Editing an antibody Fv against a KTSC domain-containing protein

The starting design was an antibody Fv set against one helix, and the loop leading into it, of a KTSC domain-containing protein from Sphingomonadales. Every structure and every statement about binding here comes from computation, not from experiment.

Target sequence: MPQAGLTMLGENFVSSAIASGRYHLASCRMSLMFTSGRSFDFCHVPLRIWEGLCAAPSKGRYYNQFIRDKFNCR

Starting design: VH: QVQLVESGGGLIQPGGSLRLSCAVSGFTISNLITTWVRQAPGKGLEWVSVIFGSGSTYYADSVVGRFTISRDNSKNTLYLQMNSLRAEDTAVYYCASSPFSGDSFPADKYWGQGTLVTVSS VL: DIQMTQSPSTLSASVGDRVTITCRASQSINSFLAWYQQKPGKAPKLLIYDASNLQSGVPSRFSGSGSGTEFTLTISSLQPDDFATYYCQQSLGSGFGTFGQGTKVDIK

Binder residues carry H: for the heavy chain or L: for the light chain, and target residues have no prefix. Numbering is sequential along each chain and follows no antibody scheme.

CDR-H2 lay along the target helix. H:F52 packed on L47, R48 and E51, while H:S54, H:S56 and H:Y58 hydrogen-bonded to E51, with H:Y58 also resting on L25 and L47. From the other heavy-chain loops, H:I33 met R48, H:F100 met G52, and H:F105 met R48 and I49. The light chain covered the preceding loop, with L:N30 on H44, L:F32 on P46 and F71, and L:L92 against C28, H44 and P46. The backbone of L:L92 also hydrogen-bonded to that of L47. Each variant was compared with the reference, meaning the best design so far.

The first variant combined L:F32L, L:S94K and L:F96K. The ring of L:F32 had covered P46 and F71, L:S94 had grazed L25, A26 and C28, and L:F96 had packed on L47. Predicted binding was weaker, and the starting design remained the reference. No reliable pose emerged. Removing two rings and bringing two lysines near a largely nonpolar surface may have been costly, but the effects could not be separated.

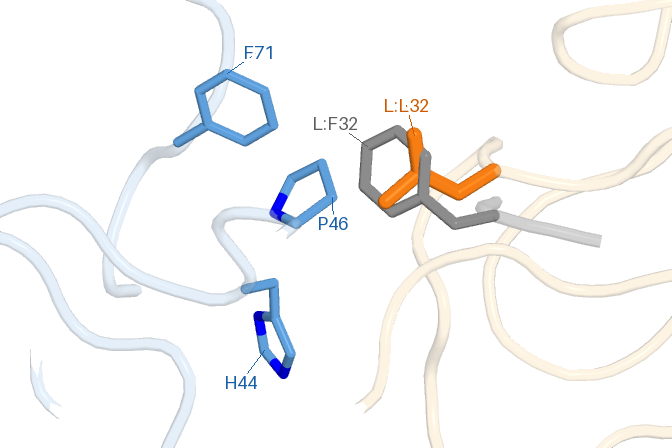
The L:F32L edit near target residues H44, P46 and F71, with the old side chain in gray, the new one in orange and the target in blue. The close-ups each come from a single predicted structure, whose polar contacts are dashed; the text counts only contacts that most of the models share.

H:S56H replaced a serine that hydrogen-bonded to E51. This gave stronger predicted binding, and the variant became the reference. The histidine kept the hydrogen bond and also packed against E51. An imidazole offers both a donor for a carboxylate and a flat face for the rest of the glutamate side chain, which probably explains the gain.

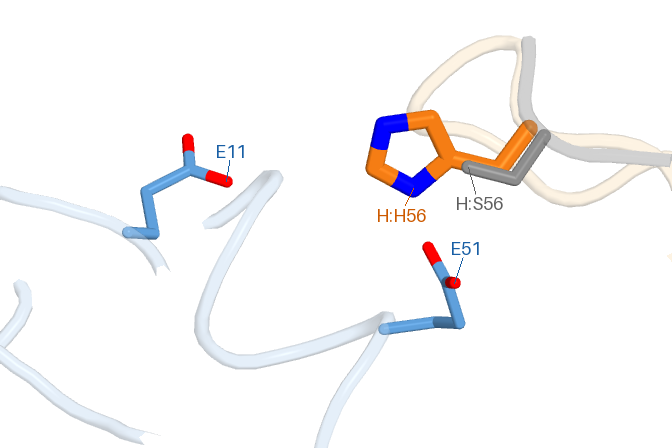
The H:S56H edit with target residues E11 and E51.

Next came H:G53Y, H:P106G and L:F96T together. In the reference, H:G53 brushed A55, H:P106 packed on R48, and L:F96 now leaned on L25. Predicted binding was essentially unchanged, so the edits were not kept. The tyrosine hydrogen-bonded to the R48 backbone and packed on G52, but the glycine only skimmed R48 and the threonine had no lasting contact. Gains and losses may have cancelled, or none may have mattered much.

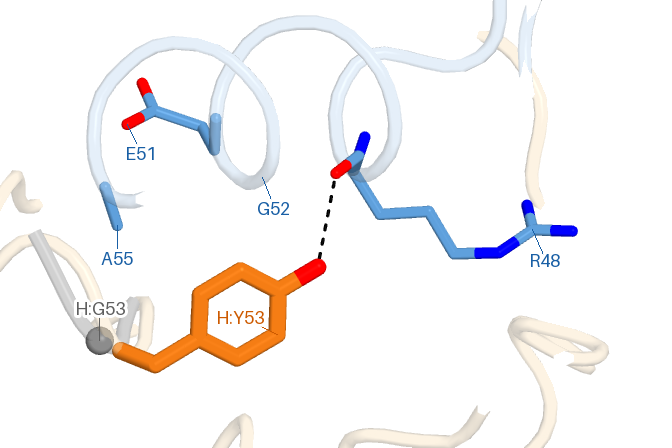
The H:G53Y edit with target residues R48, E51, G52 and A55.

H:F52Y added a hydroxyl to the ring that sat against L47, R48 and E51. Predicted binding became far weaker, and the edit was dropped. The variant could not be placed on the target with confidence. A likely reading is that the phenylalanine fitted closely, leaving no room for an extra polar atom at its tip.

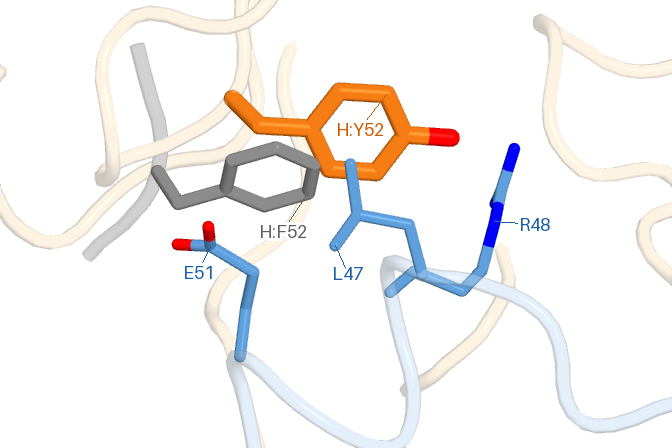
The H:F52Y edit with target residues L47, R48 and E51.

Another variant joined the reversion H:H56S to L:S91N and L:L92Y. H:H56 had bonded to and packed on E51, and L:S91 had lightly touched P46. L:L92 had nestled against C28, H44, V45 and P46, with its backbone bonded to L47. The result was much weaker predicted binding, and the reference stood. No dependable pose was found. The reversion gave up an earlier gain, and the tyrosine may have crowded the leucine's site, though this variant could not apportion the loss.

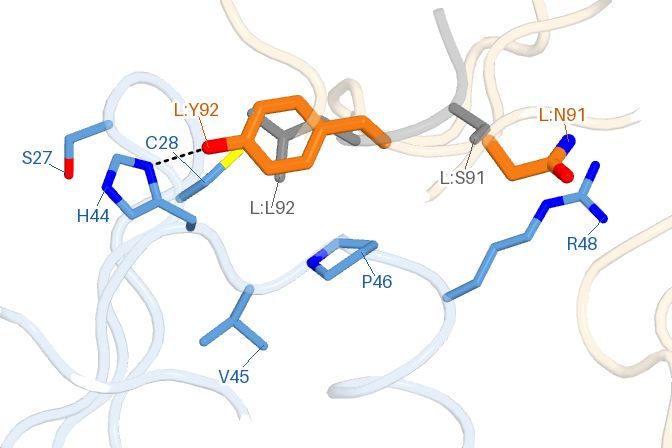
The L:L92Y and L:S91N edits with target residues S27, C28, H44, V45, P46 and R48.

L:F96W enlarged the ring that rested on L25. Predicted binding stayed about level, and the phenylalanine was retained. The tryptophan packed on R48 instead, apparently trading one contact for another of similar worth. Together with the earlier threonine, this suggested a fairly tolerant position.

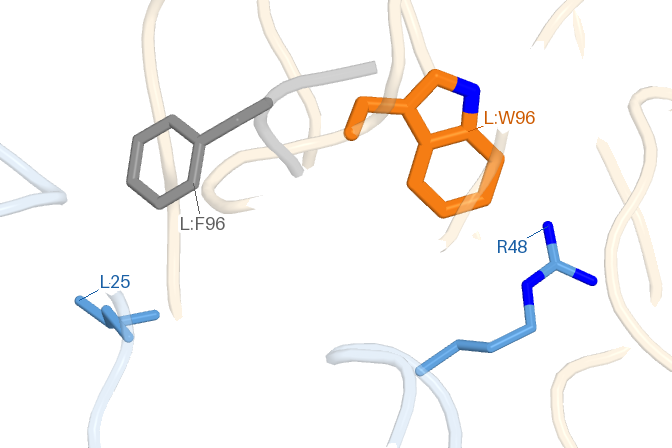
The L:F96W edit with target residues L25 and R48.

L:L92F changed only the leucine lying against C28, H44, V45 and P46. The variant was predicted to bind more weakly and was set aside. The phenylalanine kept the backbone bond to L47 and still packed on C28, H44 and P46, but no longer on V45. Since both side chains are hydrophobic, shape was the probable cause: a branched leucine can follow an uneven surface that a rigid, flat ring cannot.

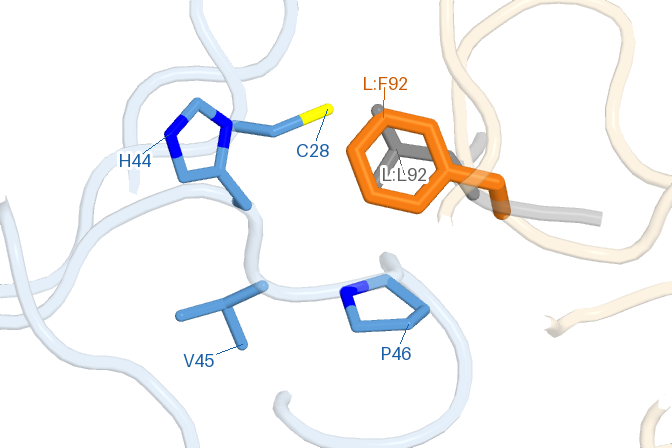
The L:L92F edit with target residues C28, H44, V45 and P46.

H:F52W put an indole in place of the phenyl ring on L47, R48 and E51. Far weaker predicted binding followed, and the reference was unchanged. As with tyrosine, there was no trustworthy pose. Both replacements were aromatic but larger, which pointed to a size limit at this site.

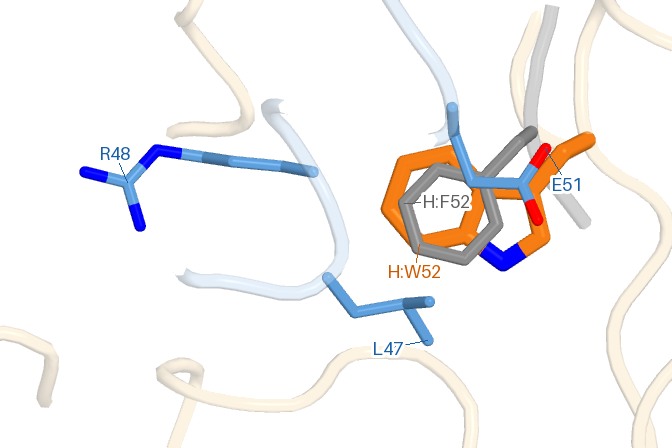
The H:F52W edit with target residues L47, R48 and E51.

H:G53L gave a side chain to the glycine that just reached A55. It made little difference to predicted binding and was not carried forward. The leucine itself only brushed A55, although H:F105 picked up packing on P46. This position seemed to have room for bulk but little to gain from it.

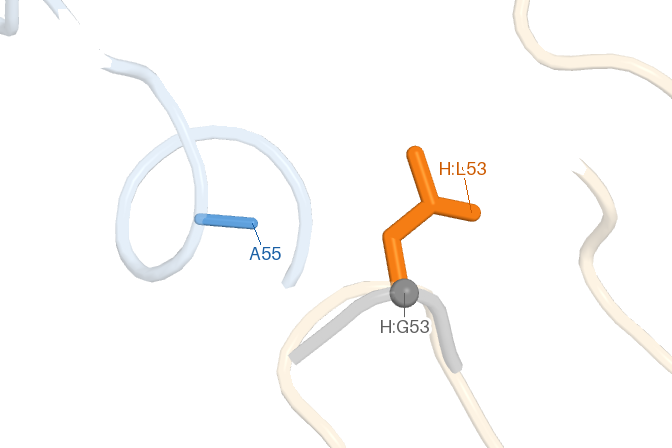
The H:G53L edit with target residue A55.

Three neighbors in CDR-L3 then changed at once, through L:S91V, L:L92W and L:G93I. The serine had grazed P46 and the glycine L47, while the leucine between them packed on C28 and the H44 to P46 stretch and bonded to the L47 backbone. Predicted binding was much weaker, and all three edits were discarded. The complex had no reliable arrangement. Every edit added bulk, and losing glycine could also have restricted the loop, so no single cause could be named.

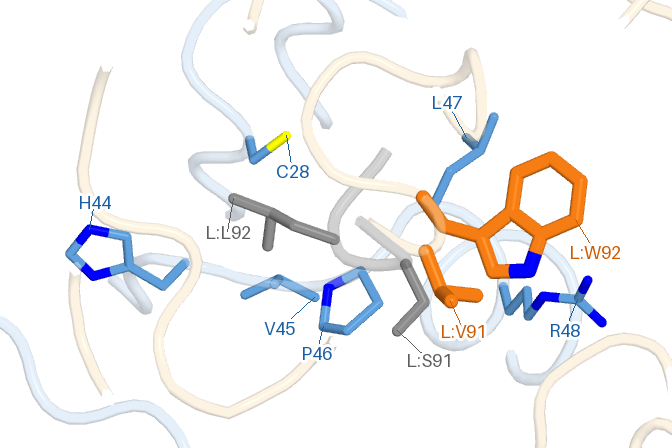
The L:L92W and L:S91V edits, with the variant laid onto the earlier design's pose, beside target residues C28, H44, V45, P46, L47 and R48.

The following variant carried H:I33R, H:F100H and L:S91H. H:I33 had packed on R48, H:F100 had no steady target contact in this reference, and L:S91 had lightly touched P46. Predicted binding was stronger, making this the new reference. The new side chains did little directly: H:R33 skimmed R48, H:H100 made no stable contact, and L:H91 grazed P46 and R48. Elsewhere, H:S104 gained a backbone hydrogen bond to R48 and packing on F66, while H:F105 left I49. The benefit may have come from CDR-H3 settling differently, and no one edit could be credited.

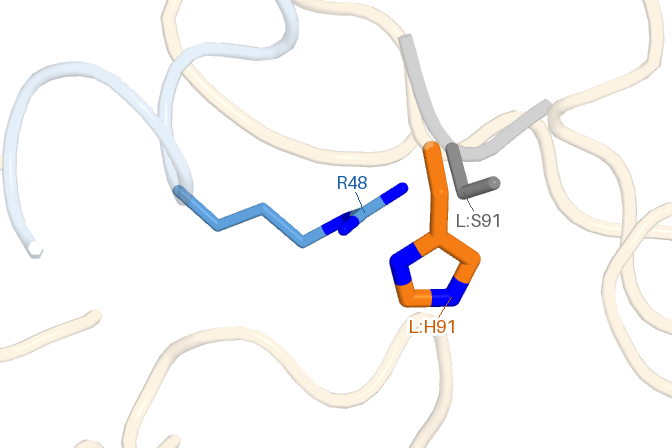
The L:S91H edit with target residue R48.

L:L92F was tried again on this reference, where the leucine packed on C28, H44 and P46. This time predicted binding was far weaker, and the leucine stayed. The phenylalanine touched C28 and H44 and made the backbone bond to L47, but lost P46. In both backgrounds the ring gave up part of the target loop, supporting the idea of a poor shape match.

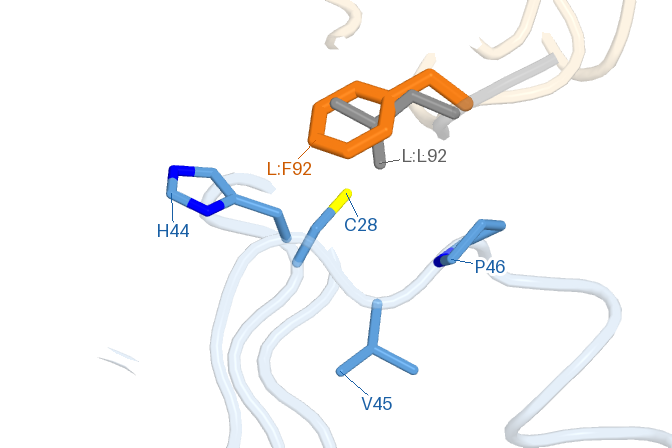
The L:L92F edit with target residues C28, H44, V45 and P46.

H:S104T added a methyl group to the serine that lay on F66 and made a backbone hydrogen bond to R48. The variant showed stronger predicted binding and took over as the reference. Threonine preserved both interactions and also packed on I49. In addition, H:G102 formed a backbone hydrogen bond to Y62, and H:R33 packed on R48. The methyl probably filled a small hydrophobic space by I49 and F66, and the branching may have steadied the loop.

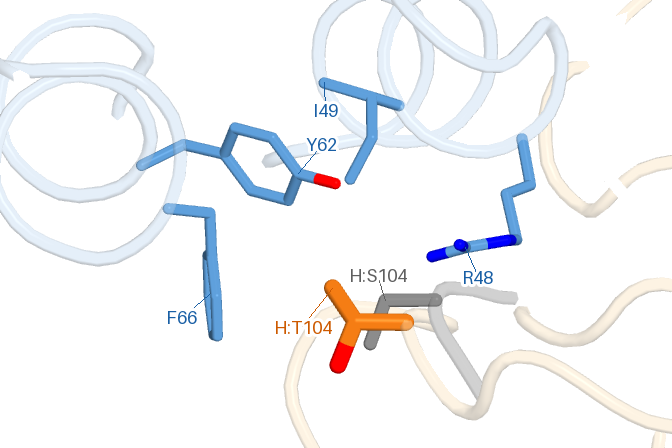
The H:S104T edit with target residues R48, I49, Y62 and F66.

H:D103E lengthened an aspartate that had only slight contact with R48. Predicted binding came out weaker, so the aspartate was kept. The glutamate packed on G52 and H:T104 gained packing on Y62, but the bond from H:G102 to Y62 and the packing of H:R33 on R48 disappeared. With the charge unchanged, the extra length most likely disturbed the seating of CDR-H3.

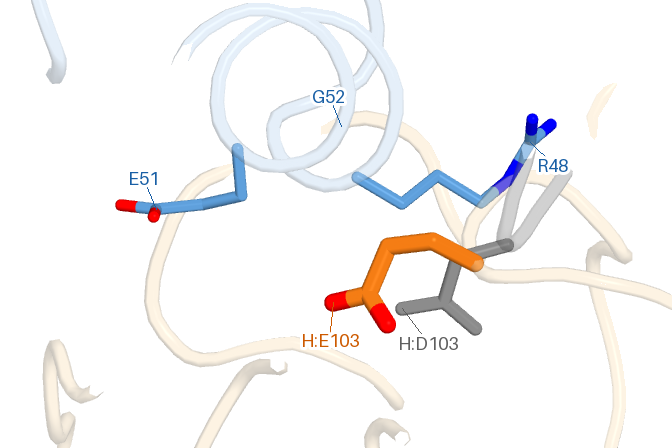
The H:D103E edit with target residues R48, E51 and G52.

L:L92Y was then made alone, replacing the leucine that packed on C28, H44 and P46 and bonded to the L47 backbone. It left predicted binding far weaker and was not adopted. The binder shifted on the target, and the tyrosine instead packed on S39 and made a backbone hydrogen bond to it. The heavy chain lost the contacts of H:R33 with R48, H:G102 with Y62, and H:T104 with I49. A ring that fitted the leucine's site poorly seemed to have displaced both chains.

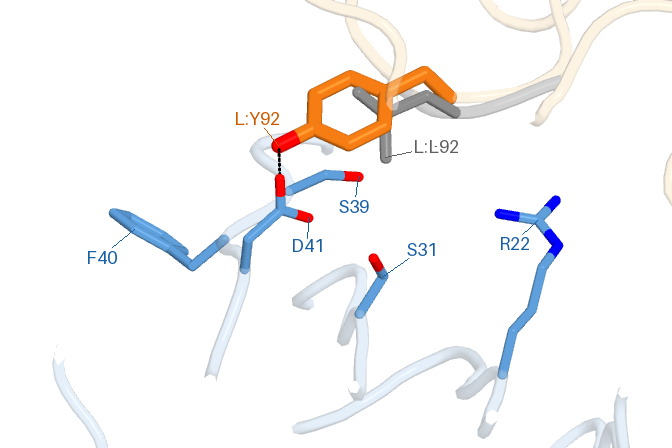
The L:L92Y edit, with the old binder laid onto the new pose, beside target residues R22, S31, S39, F40 and D41.

H:H56Y exchanged the histidine that both hydrogen-bonded to and packed on E51. Predicted binding was much weaker, and the reference held. The tyrosine still packed on E51 but made no hydrogen bond, and H:R33 lost its packing on R48. Serine and histidine had both reached the carboxylate, whereas the tyrosine hydroxyl probably lay too far out.

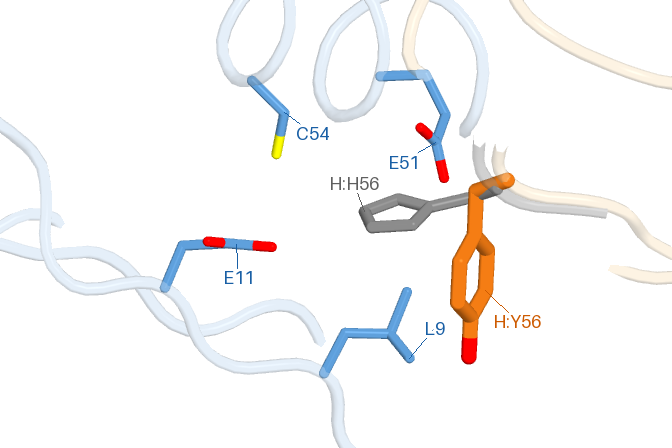
The H:H56Y edit with target residues L9, E11, E51 and C54.

The best design overall was therefore the H:S104T variant, which also carried H:I33R, H:S56H, H:F100H and L:S91H. Its predicted binding was far stronger than that of the starting design, and its interface was modelled with confidence.

Final design: VH: QVQLVESGGGLIQPGGSLRLSCAVSGFTISNLRTTWVRQAPGKGLEWVSVIFGSGHTYYADSVVGRFTISRDNSKNTLYLQMNSLRAEDTAVYYCASSPHSGDTFPADKYWGQGTLVTVSS VL: DIQMTQSPSTLSASVGDRVTITCRASQSINSFLAWYQQKPGKAPKLLIYDASNLQSGVPSRFSGSGSGTEFTLTISSLQPDDFATYYCQQHLGSGFGTFGQGTKVDIK

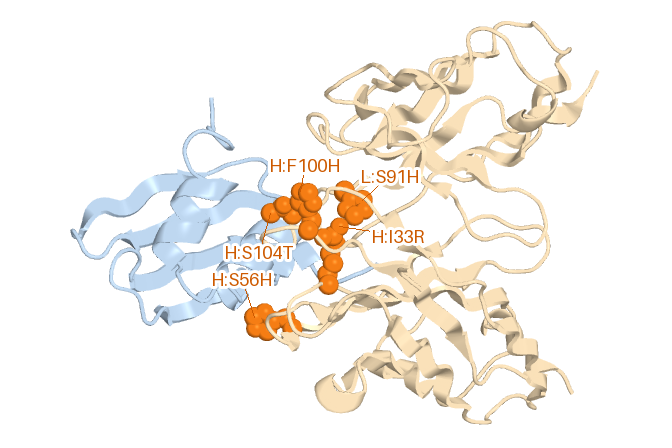
The whole final complex, with the target in pale blue, the binder in pale orange and the side chains that differ from the start as orange spheres.

For this target, the predictions favored a binder that gripped the helix from L47 to E51 and the loop just before it. On the helix, they favored phenylalanine at H:52, with neither tyrosine nor tryptophan tolerated, and hydrogen-bond donors around E51 from H:S54, H:H56 and H:Y58. Histidine did best among the residues tried at H:56, where it could both bond and pack. In CDR-H3, they favored a small branched threonine at H:104 against I49 and F66, aspartate over glutamate at H:103, and backbone hydrogen bonds involving R48 and Y62.

On the loop, the predictions favored leucine at L:92 against C28, H44 and P46, and every variant with an aromatic residue there had weaker predicted binding. L:N30 and L:F32 completed that patch, although neither was tested alone. H:53 and L:96 accepted some changes without reward. H:R33 packed on R48 but placed like charges close together and was never tested in isolation, so it gave no grounds for adding more positive charge there. Above all, the predictions argued against extra bulk where a side chain already fitted closely, and against giving up a hydrogen bond to E51 for a larger ring.